# Nanobody mutations against the Weiservirinae head-to-tail connector protein

The target is the head-to-tail connector protein from Weiservirinae.

Target sequence: MTPTVGRVVHYRRPGRPDAPPQAAIITDVGPDTEDGSMPAVALAVLDSANACVRFLSDVPFTYVPTPGHWSWPPRV

Starting nanobody, numbered sequentially along the chain: ELQLVESGGGLVQAGGSLTVSCAASGDTSNIPAMGWSRQAPGKERELVAEIFNRGARHYADTVKGRFTISRDNAKNTLYLQMNSLKPEDTAMYYCAAFEVDDDTYSTSHWGQGTQVTVSG

Computed backbone of the complex, before any changes:
Amino acid sequence: MTPTVGRVVHYRRPGRPDAPPQAAIITDVGPDTEDGSMPAVALAVLDSANACVRFLSDVPFTYVPTPGHWSWPPRV
Amino acid sequence: ELQLVESGGGLVQAGGSLTVSCAASGDTSNIPAMGWSRQAPGKERELVAEIFNRGARHYADTVKGRFTISRDNAKNTLYLQMNSLKPEDTAMYYCAAFEVDDDTYSTSHWGQGTQVTVSG
């Protein structure tokens, strides 16, 4: 799966190990990788607790939700 | 249905090495990545390493240079080679496999865990 601009994904905030993932929108997709890893992306993160949107760049991917990384949302 | 069974955990002295394994059985045809997470008492489960179908590997900063994830496709087995072990590596180690559907939603499959205890 290749990420695309406008896709809603999950993001875990660094320094908040007990917080749930936040909803985020991909605003830019980094260069394609040749090794099968997912590209880093830019995000607009919806921070409902502070009623704001935070813009992040160069956010790396993990399948396991991990502080400082974006992940696909889980199927429930 | 996909099943994951970890093995190889045990007690090891600090500075030692240990390999844990994860045997995958059932439908493995749609698994773009597998990985290891760990959970120490009183802490949240944290990512240790992931390996993608095309061979890319990702490691947590706390284990880079010490741990190596690998996969034997003929045996459907995932490995984690752990070197230079420290007491803070003590945790239950869980194998994971990840599916992503056409709508880009993920489903995670987890094993039962294997305990690694590092003394000294």
């Amino acid at each position: 799966m290749t990420p695309t601009v406008g896709r809603v994904v999950h993001y875990r905030r660094p320094g908040r190990p007990d917080a749930p993932p936040q909803a985020a929108i991909i605003t830019d997709v980094g260069p394609d990788t040749e090794d099968g890893s997912m590209p880093a992306v830019a995000l607009a993160v919806l921070d409902s607790a502070n009623a704001c949107v935070r813009f992040l760049s160069d956010v790396p991917f993990t399948y396991v939700p991990t502080p400082g990384h974006w992940s696909w949302p889980p199927r429930v | 249905e996909l099943q994951l069974v970890e093995s190889g955990g045990g007690l090891v002295q600090a500075g030692g090495s240990l390999t844990v394994s994860c045997a995958a059985s059932g439908d493995t045809s749609n698994i773009p990545a597998m990985g290891w997470s760990r959970q120490a008492p009183g802490k949240e489960r944290e990512l240790v390493a992931e390996i993608f179908n095309r061979g890319a590997r990702h490691y947590a900063d706390t284990v880079k240079g010490r741990f190596t994830i690998s996969r034997d496709n003929a045996k459907n087995t995932l490995y984690l080679q752990m070197n230079s072990l420290k007491p803070e590596d003590t945790a239950m180690y869980y194998c994971a496999a990840f599916e992503v559907d056409d709508d880009t939603y993920s489903t995670s499959h987890w094993g039962q865990g294997t305990q690694v205890t590092v003394s000294g």

All structures and binding effects described here are computed predictions, and none has been measured.

## Design 1: F52N

Phe52, in the binder's CDR2, lies against target Gly36, Ser37, Phe61 and Tyr63. Replacing it with asparagine is predicted to boost binding greatly, and this design becomes the reference for comparison. Asn52 hydrogen-bonds to the backbone of target Asp35 and Gly36. The exposed backbone of this loop probably suits a compact polar amide better than a phenyl ring.

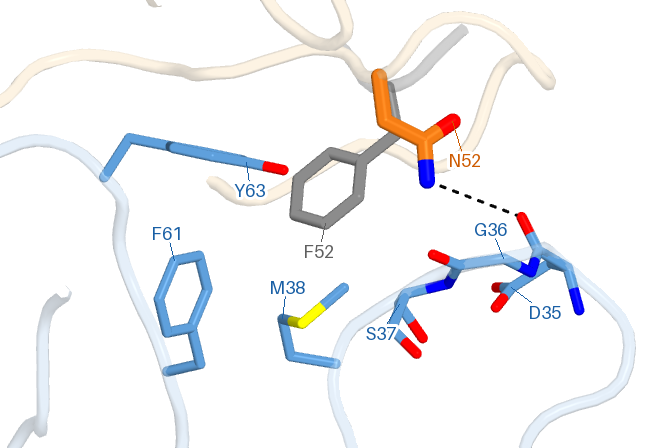
F52N beside target Asp35, Gly36, Ser37, Phe61 and Tyr63, with the old side chain gray, the new one orange and target residues blue. Only one of the repeated predictions is pictured each time, with dashes for its possible hydrogen bonds; the text goes by what most predictions agree on, which may be fewer bonds.

## Design 2: F98W

In the binder's CDR3, Phe98 rests on target Tyr63 and Val64. With tryptophan in its place, predicted affinity is essentially unchanged, so the reference keeps phenylalanine. The larger ring meets the same two residues, which suggests that phenylalanine already covers the available surface.

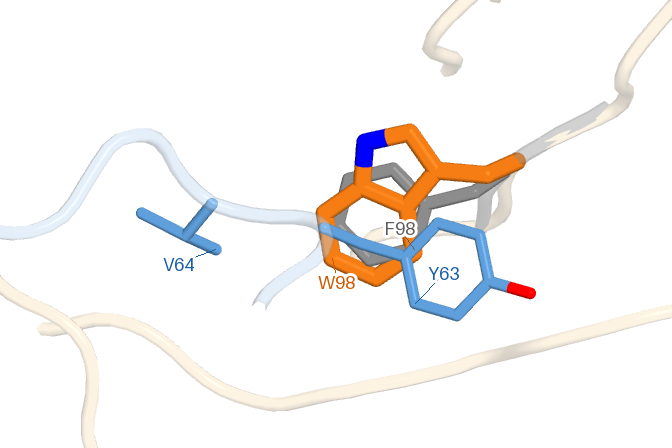
F98W with target Tyr63 and Val64.

## Design 3: E50Y

The binder's CDR2 residue Glu50 contacts target Thr62 and Tyr63 and hydrogen-bonds to the backbone of Tyr63 and Val64. Mutation to tyrosine is predicted to destabilize the complex severely, and Glu50 stays. The modelled binding arrangement is too uncertain to assign new contacts. Plausibly, a bulky phenol cannot reproduce the carboxylate's hold on the backbone.

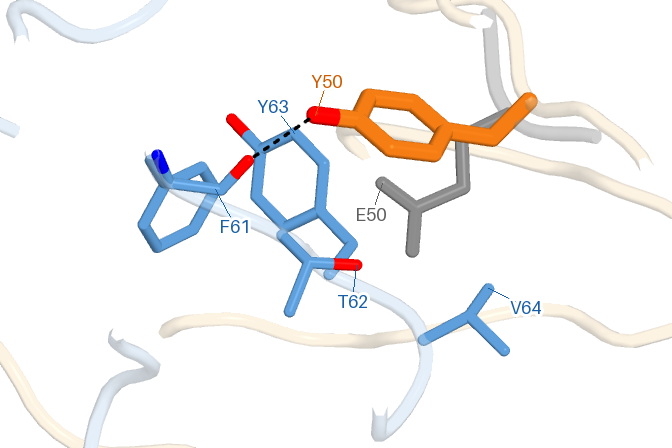
E50Y next to target Phe61, Thr62, Tyr63 and Val64.

## Design 4: V100A

Val100 of the binder's CDR3 sits among target Met1, Tyr63 and Trp72. Trimming it to alanine is predicted to diminish binding, so valine is retained. Ala100 has no consistent target contact, and a salt bridge to target Arg75 passes from binder Asp103 to Asp102. A lone methyl group seems too short to reach this hydrophobic patch.

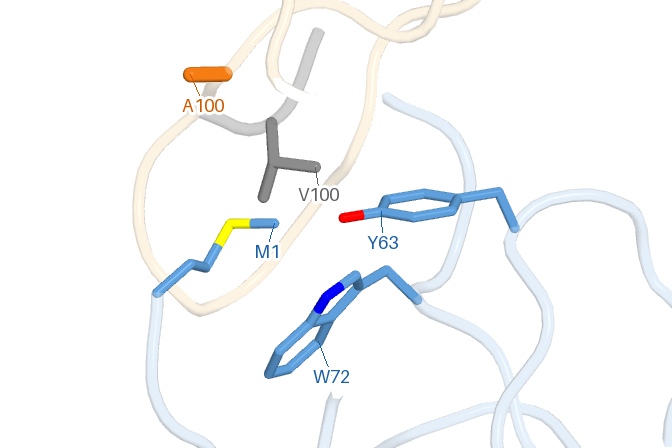
V100A among target Met1, Tyr63 and Trp72.

## Design 5: S106Y

Binder Ser106, also in CDR3, forms backbone-to-backbone hydrogen bonds with target Pro73 and Arg75. Predicted affinity decreases when it becomes tyrosine, and the reference stands.

Tyr106 reaches target Tyr63 and Trp72 but keeps only the backbone bond to Arg75. Binder Val100 also loses contact with Trp72, and binder Asp103 loses its salt bridge to Arg75. Accommodating the ring may pull the loop away from its other partners.

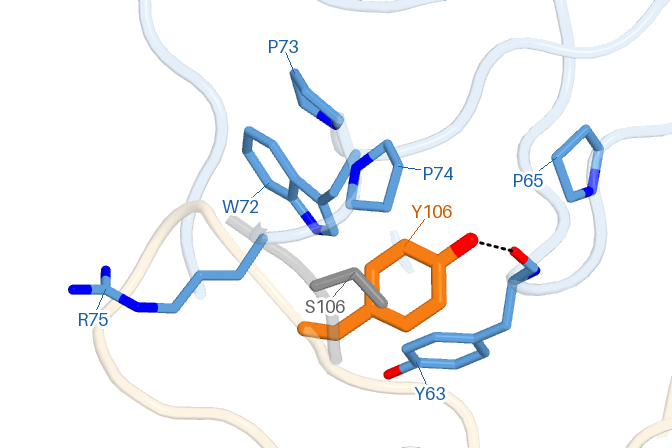
S106Y with target Tyr63, Trp72, Pro73 and Arg75.

## Design 6: P32D

Pro32, in the binder's CDR1, only grazes target Tyr63. Aspartate here is predicted to stabilize the complex, and P32D joins F52N in the reference.

Asp32 itself hardly engages Tyr63. Elsewhere, binder Asn52, Ala56 and Asp103 gain contacts with target Tyr63, Gly36 and Trp72, respectively. Asp103 gives up its salt bridge, and binder Thr104 no longer lies against target Arg7 and Trp72. The benefit may be indirect, perhaps through a less constrained CDR1, but the contacts do not establish a cause.

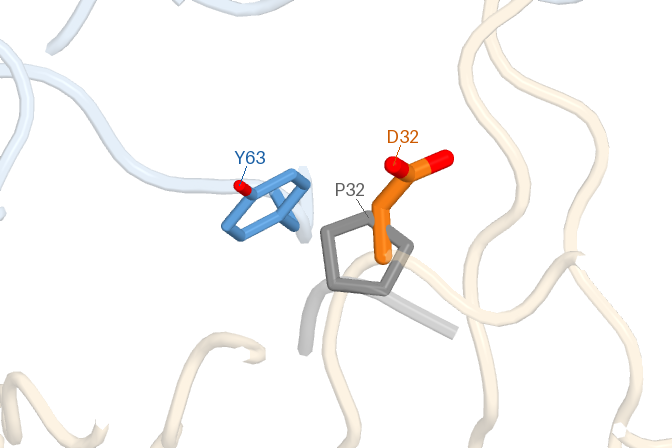
P32D near target Tyr63.

## Design 7: Y105M

The binder's CDR3 residue Tyr105 leans on target Pro73 and Arg75. Exchanging it for methionine leaves predicted binding about level, and the mutation is not kept. Met105 contacts only Arg75, while binder Thr104 settles back against target Arg7. An aromatic ring appears dispensable at this position.

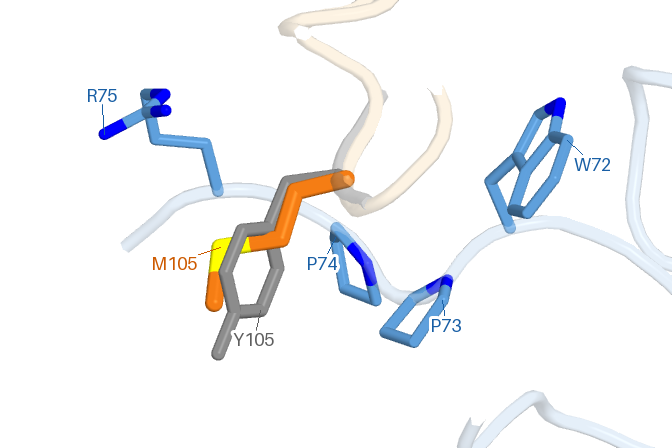
Y105M alongside target Trp72, Pro73, Pro74 and Arg75.

## Design 8: S106I

Isoleucine replaces binder Ser106, whose backbone pairs with target Pro73 and Arg75. The predicted stability of the complex hardly moves, so the reference is unchanged. Ile106 preserves both bonds and touches target Tyr63 and Trp72, while binder Asp32 and Val100 gain contact with target Met1. There seems to be room for a larger side chain, although these extra contacts bring no clear benefit.

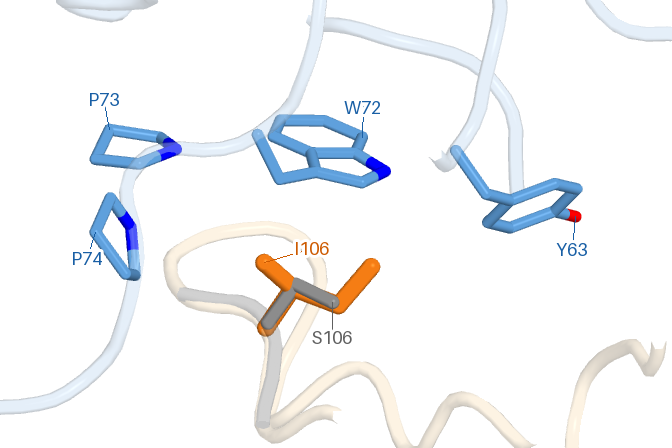
S106I with target Tyr63, Trp72, Pro73 and Pro74.

## Design 9: R54L

Arg54 in the binder's CDR2 lies against target Gly36. Leucine is predicted to bind about equally well and is not adopted. Leu54 makes the same contact; binder Val100 gains target Met1, and binder Asn52 loses target Tyr63. The arginine's positive charge therefore seems to contribute little.

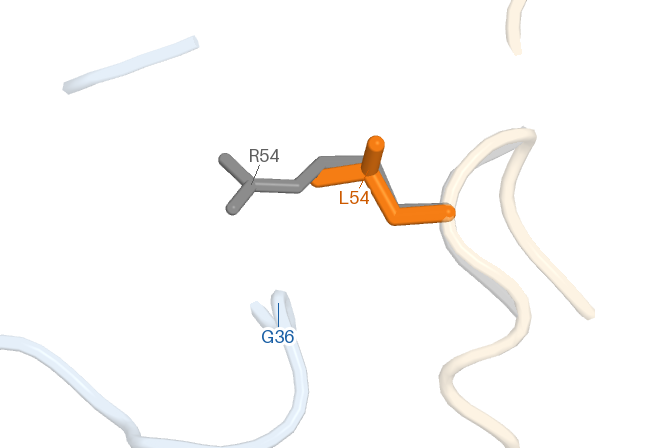
R54L beside target Gly36.

## Design 10: D101Y/S106D

Two binder CDR3 residues change together. Asp101, which forms a salt bridge with target Arg75, becomes tyrosine, and Ser106, bonded to the backbone of target Pro73 and Arg75, becomes aspartate. The pair is predicted to diminish binding and is set aside.

Tyr101 merely brushes Arg75, while Asp106 keeps the backbone bonds and meets target Trp72. Binder Asp103 also loses its backbone hydrogen bond to target Arg7. The missing salt bridge is a plausible cost, but the effects of the two mutations cannot be separated.

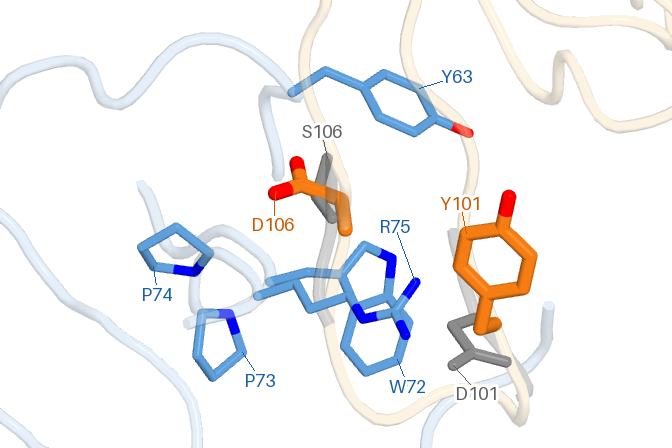
D101Y/S106D with target Tyr63, Trp72, Pro73 and Arg75.

## Design 11: S106Q

Binder Ser106, which holds target Pro73 and Arg75 through its backbone, now becomes glutamine. Predicted affinity increases, and S106Q enters the reference. Gln106 retains both backbone bonds, rests against target Tyr63 and hydrogen-bonds to that residue's backbone. Its long, flexible side chain probably helps by reaching Tyr63 without disturbing the existing pairing.

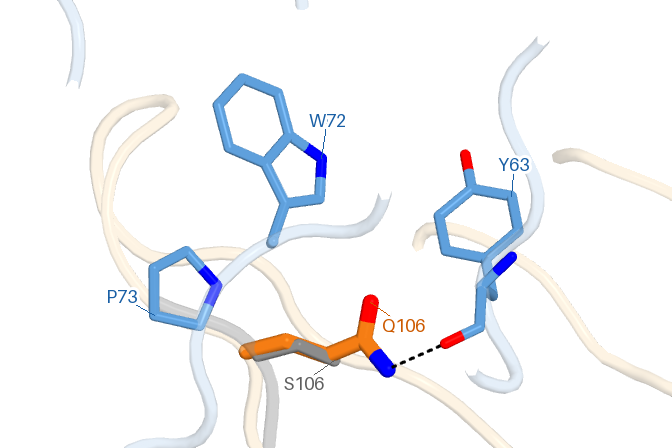
S106Q with target Tyr63, Trp72 and Pro73.

## Design 12: N52S

In the reference, binder Asn52 hydrogen-bonds to the backbone of target Gly36 and contacts target Tyr63. Shortening it to serine is predicted to destabilize the complex, so asparagine remains. Ser52 lacks the hydrogen bond and scarcely reaches Tyr63, and binder Arg54 and Ala56 both lose Gly36. Polarity alone appears insufficient: the side chain also needs the length to reach the target loop.

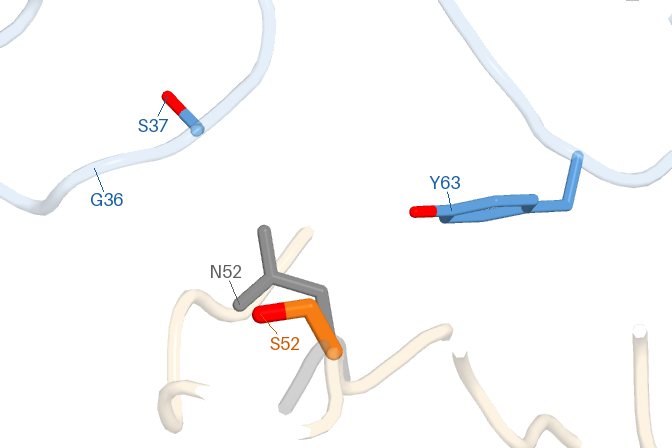
N52S near target Gly36, Ser37 and Tyr63.

## Design 13: N52Y/A56H

Tyrosine replaces binder Asn52, the partner of target Gly36 and Tyr63, while histidine replaces its CDR2 neighbor Ala56, which nestles against target Asp35, Gly36 and Ser37. Predicted affinity decreases sharply, and neither mutation is kept.

Tyr52 contacts target Ser37, Phe61 and Tyr63 without the Gly36 hydrogen bond, and His56 touches only Ser37. The larger rings may hold CDR2 away from the target loop. That fits the weaker prediction for Phe52, although each mutation's share is unknown.

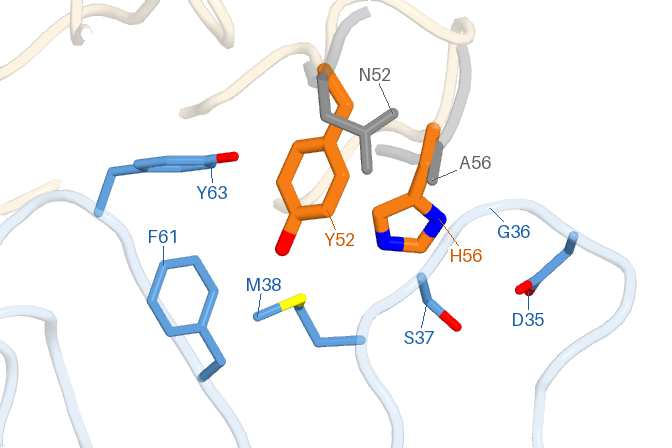
N52Y/A56H with target Asp35, Gly36, Ser37, Phe61 and Tyr63.

## Design 14: H58Y

His58, in the binder's CDR2, rests on target Thr62. A tyrosine here has no appreciable effect on predicted binding, and the reference keeps histidine. Tyr58 maintains the Thr62 contact and extends to target His69, an addition that is apparently worth little.

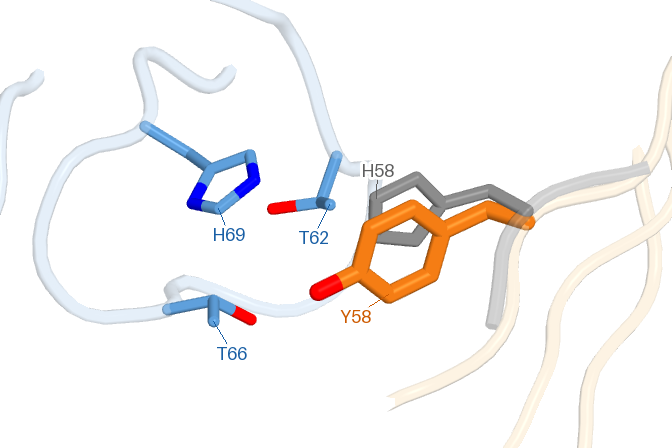
H58Y with target Thr62, Thr66 and His69.

## Design 15: A33G

The binder's CDR1 residue Ala33 touches target Tyr63, and mutation to glycine removes its methyl group. Predicted affinity holds steady, so alanine stays. Gly33 makes only marginal contact with Tyr63 and binder Val100 loses it, but binder Asp32 now lies against that tyrosine and hydrogen-bonds to it. These gains and losses may cancel.

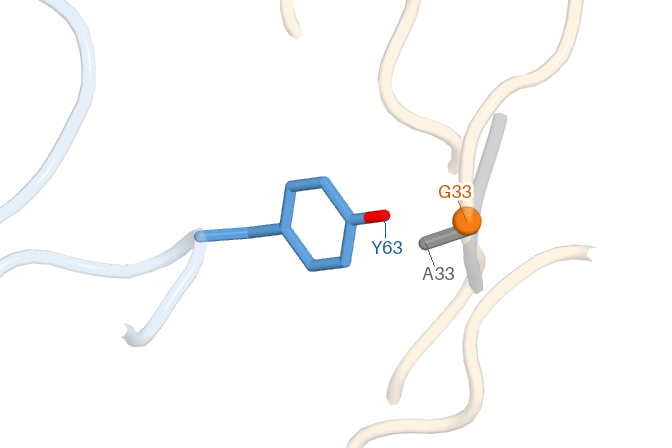
A33G beside target Tyr63.

## Design 16: H58Y/Q106L

Binder His58, next to target Thr62, again becomes tyrosine, and leucine replaces binder Gln106, which bonds to the backbone of target Tyr63, Pro73 and Arg75. The complex is predicted to be about as stable as the reference, which is retained.

Tyr58 again adds target His69. Leu106 loses the hydrogen bond to Tyr63 but keeps the backbone pairing and contacts target Tyr63 and Trp72. Since H58Y alone is neutral, nonpolar contact and small shifts nearby may make up for glutamine's bond in this setting.

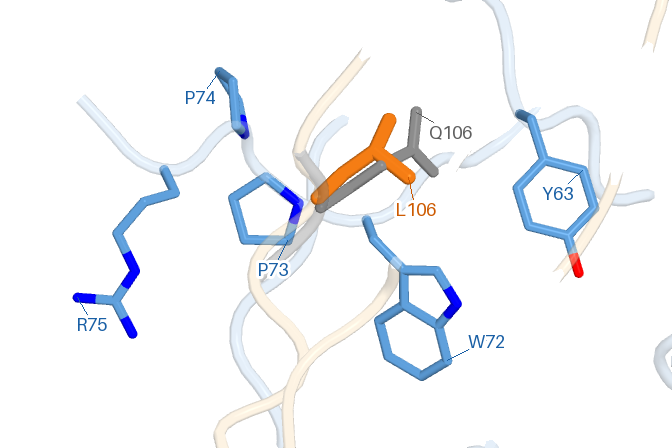
The Q106L mutation with target Tyr63, Trp72, Pro73 and Arg75.

## Design 17: D103A/T104G

In the binder's CDR3, Asp103 contacts target Met1 and Trp72, hydrogen-bonds to the Met1 backbone, and bonds through its own backbone to target Arg7. Its neighbor Thr104 also hydrogen-bonds to Arg7. Reducing them to alanine and glycine is predicted to boost binding, and both mutations pass into the reference.

Ala103 keeps only the backbone bond to Arg7, and Gly104 just skims the target. Binder Val100 gains Met1, while it and Asn52 lose target Tyr63. This sparser set of contacts does not explain the gain. Smaller residues may let the loop settle more easily, but neither mutation can be credited alone.

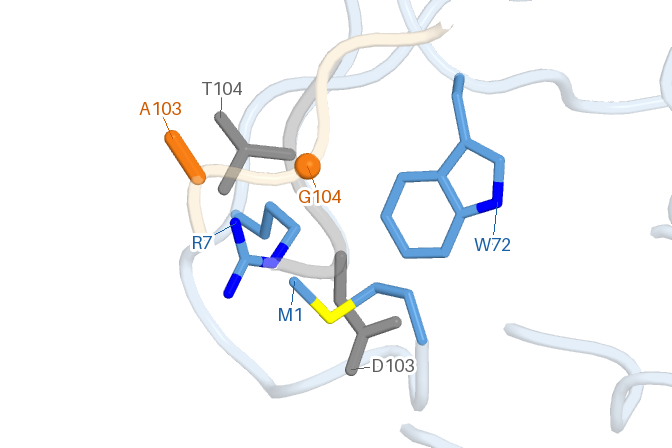
D103A/T104G with target Met1, Arg7 and Trp72, the previous binder superimposed on the new pose.

## Design 18: D102Q

Asp102 of the binder's CDR3 makes only glancing contact with target Met1 and Arg7. Glutamine leaves predicted affinity much as it is and is not carried forward. Gln102 is just as loosely engaged, suggesting that the negative charge here matters little.

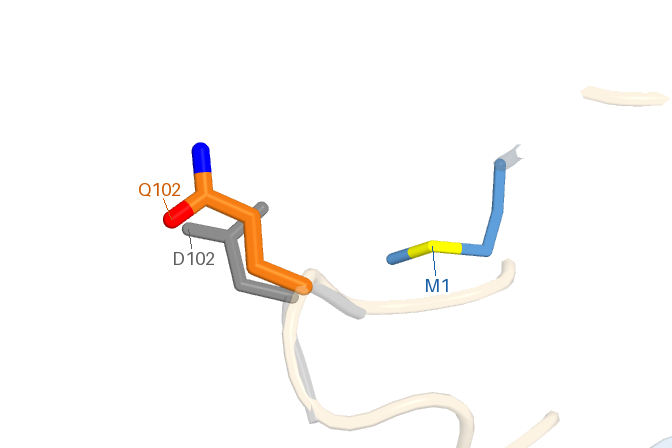
D102Q near target Met1.

## Design 19: G104I

Binder Gly104 lies at the fringe of target Met1, Arg7, Trp72 and Pro73. Introducing isoleucine is predicted to diminish binding, so glycine is kept. Ile104 only grazes Arg7 and Pro73, although binder Ala103 gains contact with Met1. Like the original threonine, isoleucine is β-branched, and it may restrict the loop's shape while offering little contact in return.

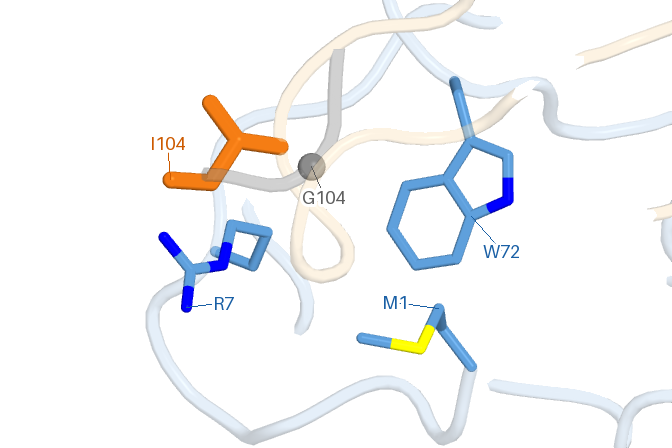
G104I with target Met1, Arg7 and Trp72.

## The best design and what the target favors

Design 17 ranks best overall. It carries P32D/F52N/D103A/T104G/S106Q, its interface is modelled with confidence, and its predicted affinity is far above that of the starting nanobody.

Final sequence: ELQLVESGGGLVQAGGSLTVSCAASGDTSNIDAMGWSRQAPGKERELVAEINNRGARHYADTVKGRFTISRDNAKNTLYLQMNSLKPEDTAMYYCAAFEVDDAGYQTSHWGQGTQVTVSG

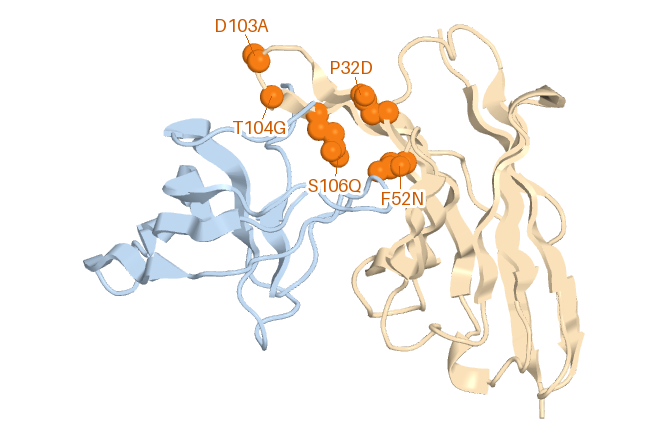
The whole final complex, with the target pale blue, the binder pale orange and side chains that differ from the start as orange spheres.

The predictions favor a binder that hydrogen-bonds to exposed target backbone. Glutamate at binder position 50 serves target Tyr63 and Val64, and asparagine at 52 reaches target Gly36, with a small alanine at 56 against the same loop. Binder position 106 pairs with the backbone of target Pro73 and Arg75. Glutamine is favored there, with leucine comparable alongside H58Y.

Around these bonds, the favored binder covers target Tyr63 and Val64 with an aromatic ring at 98 and meets target Met1 and Trp72 with valine at 100. It also keeps aspartate at 101 opposite target Arg75. Aspartate at binder position 32 and the small pair Ala103 and Gly104 are preferred, possibly for their effects on loop shape. Binder positions 33, 54, 58, 102 and 105 tolerate the substitutions tried without benefiting.

The predictions disfavor tyrosine at binder position 50 or 106, an aromatic ring or a short serine at 52, alanine at 100, isoleucine at 104, and the D101Y/S106D combination. Added bulk is best avoided wherever it costs a hydrogen bond to the target's backbone.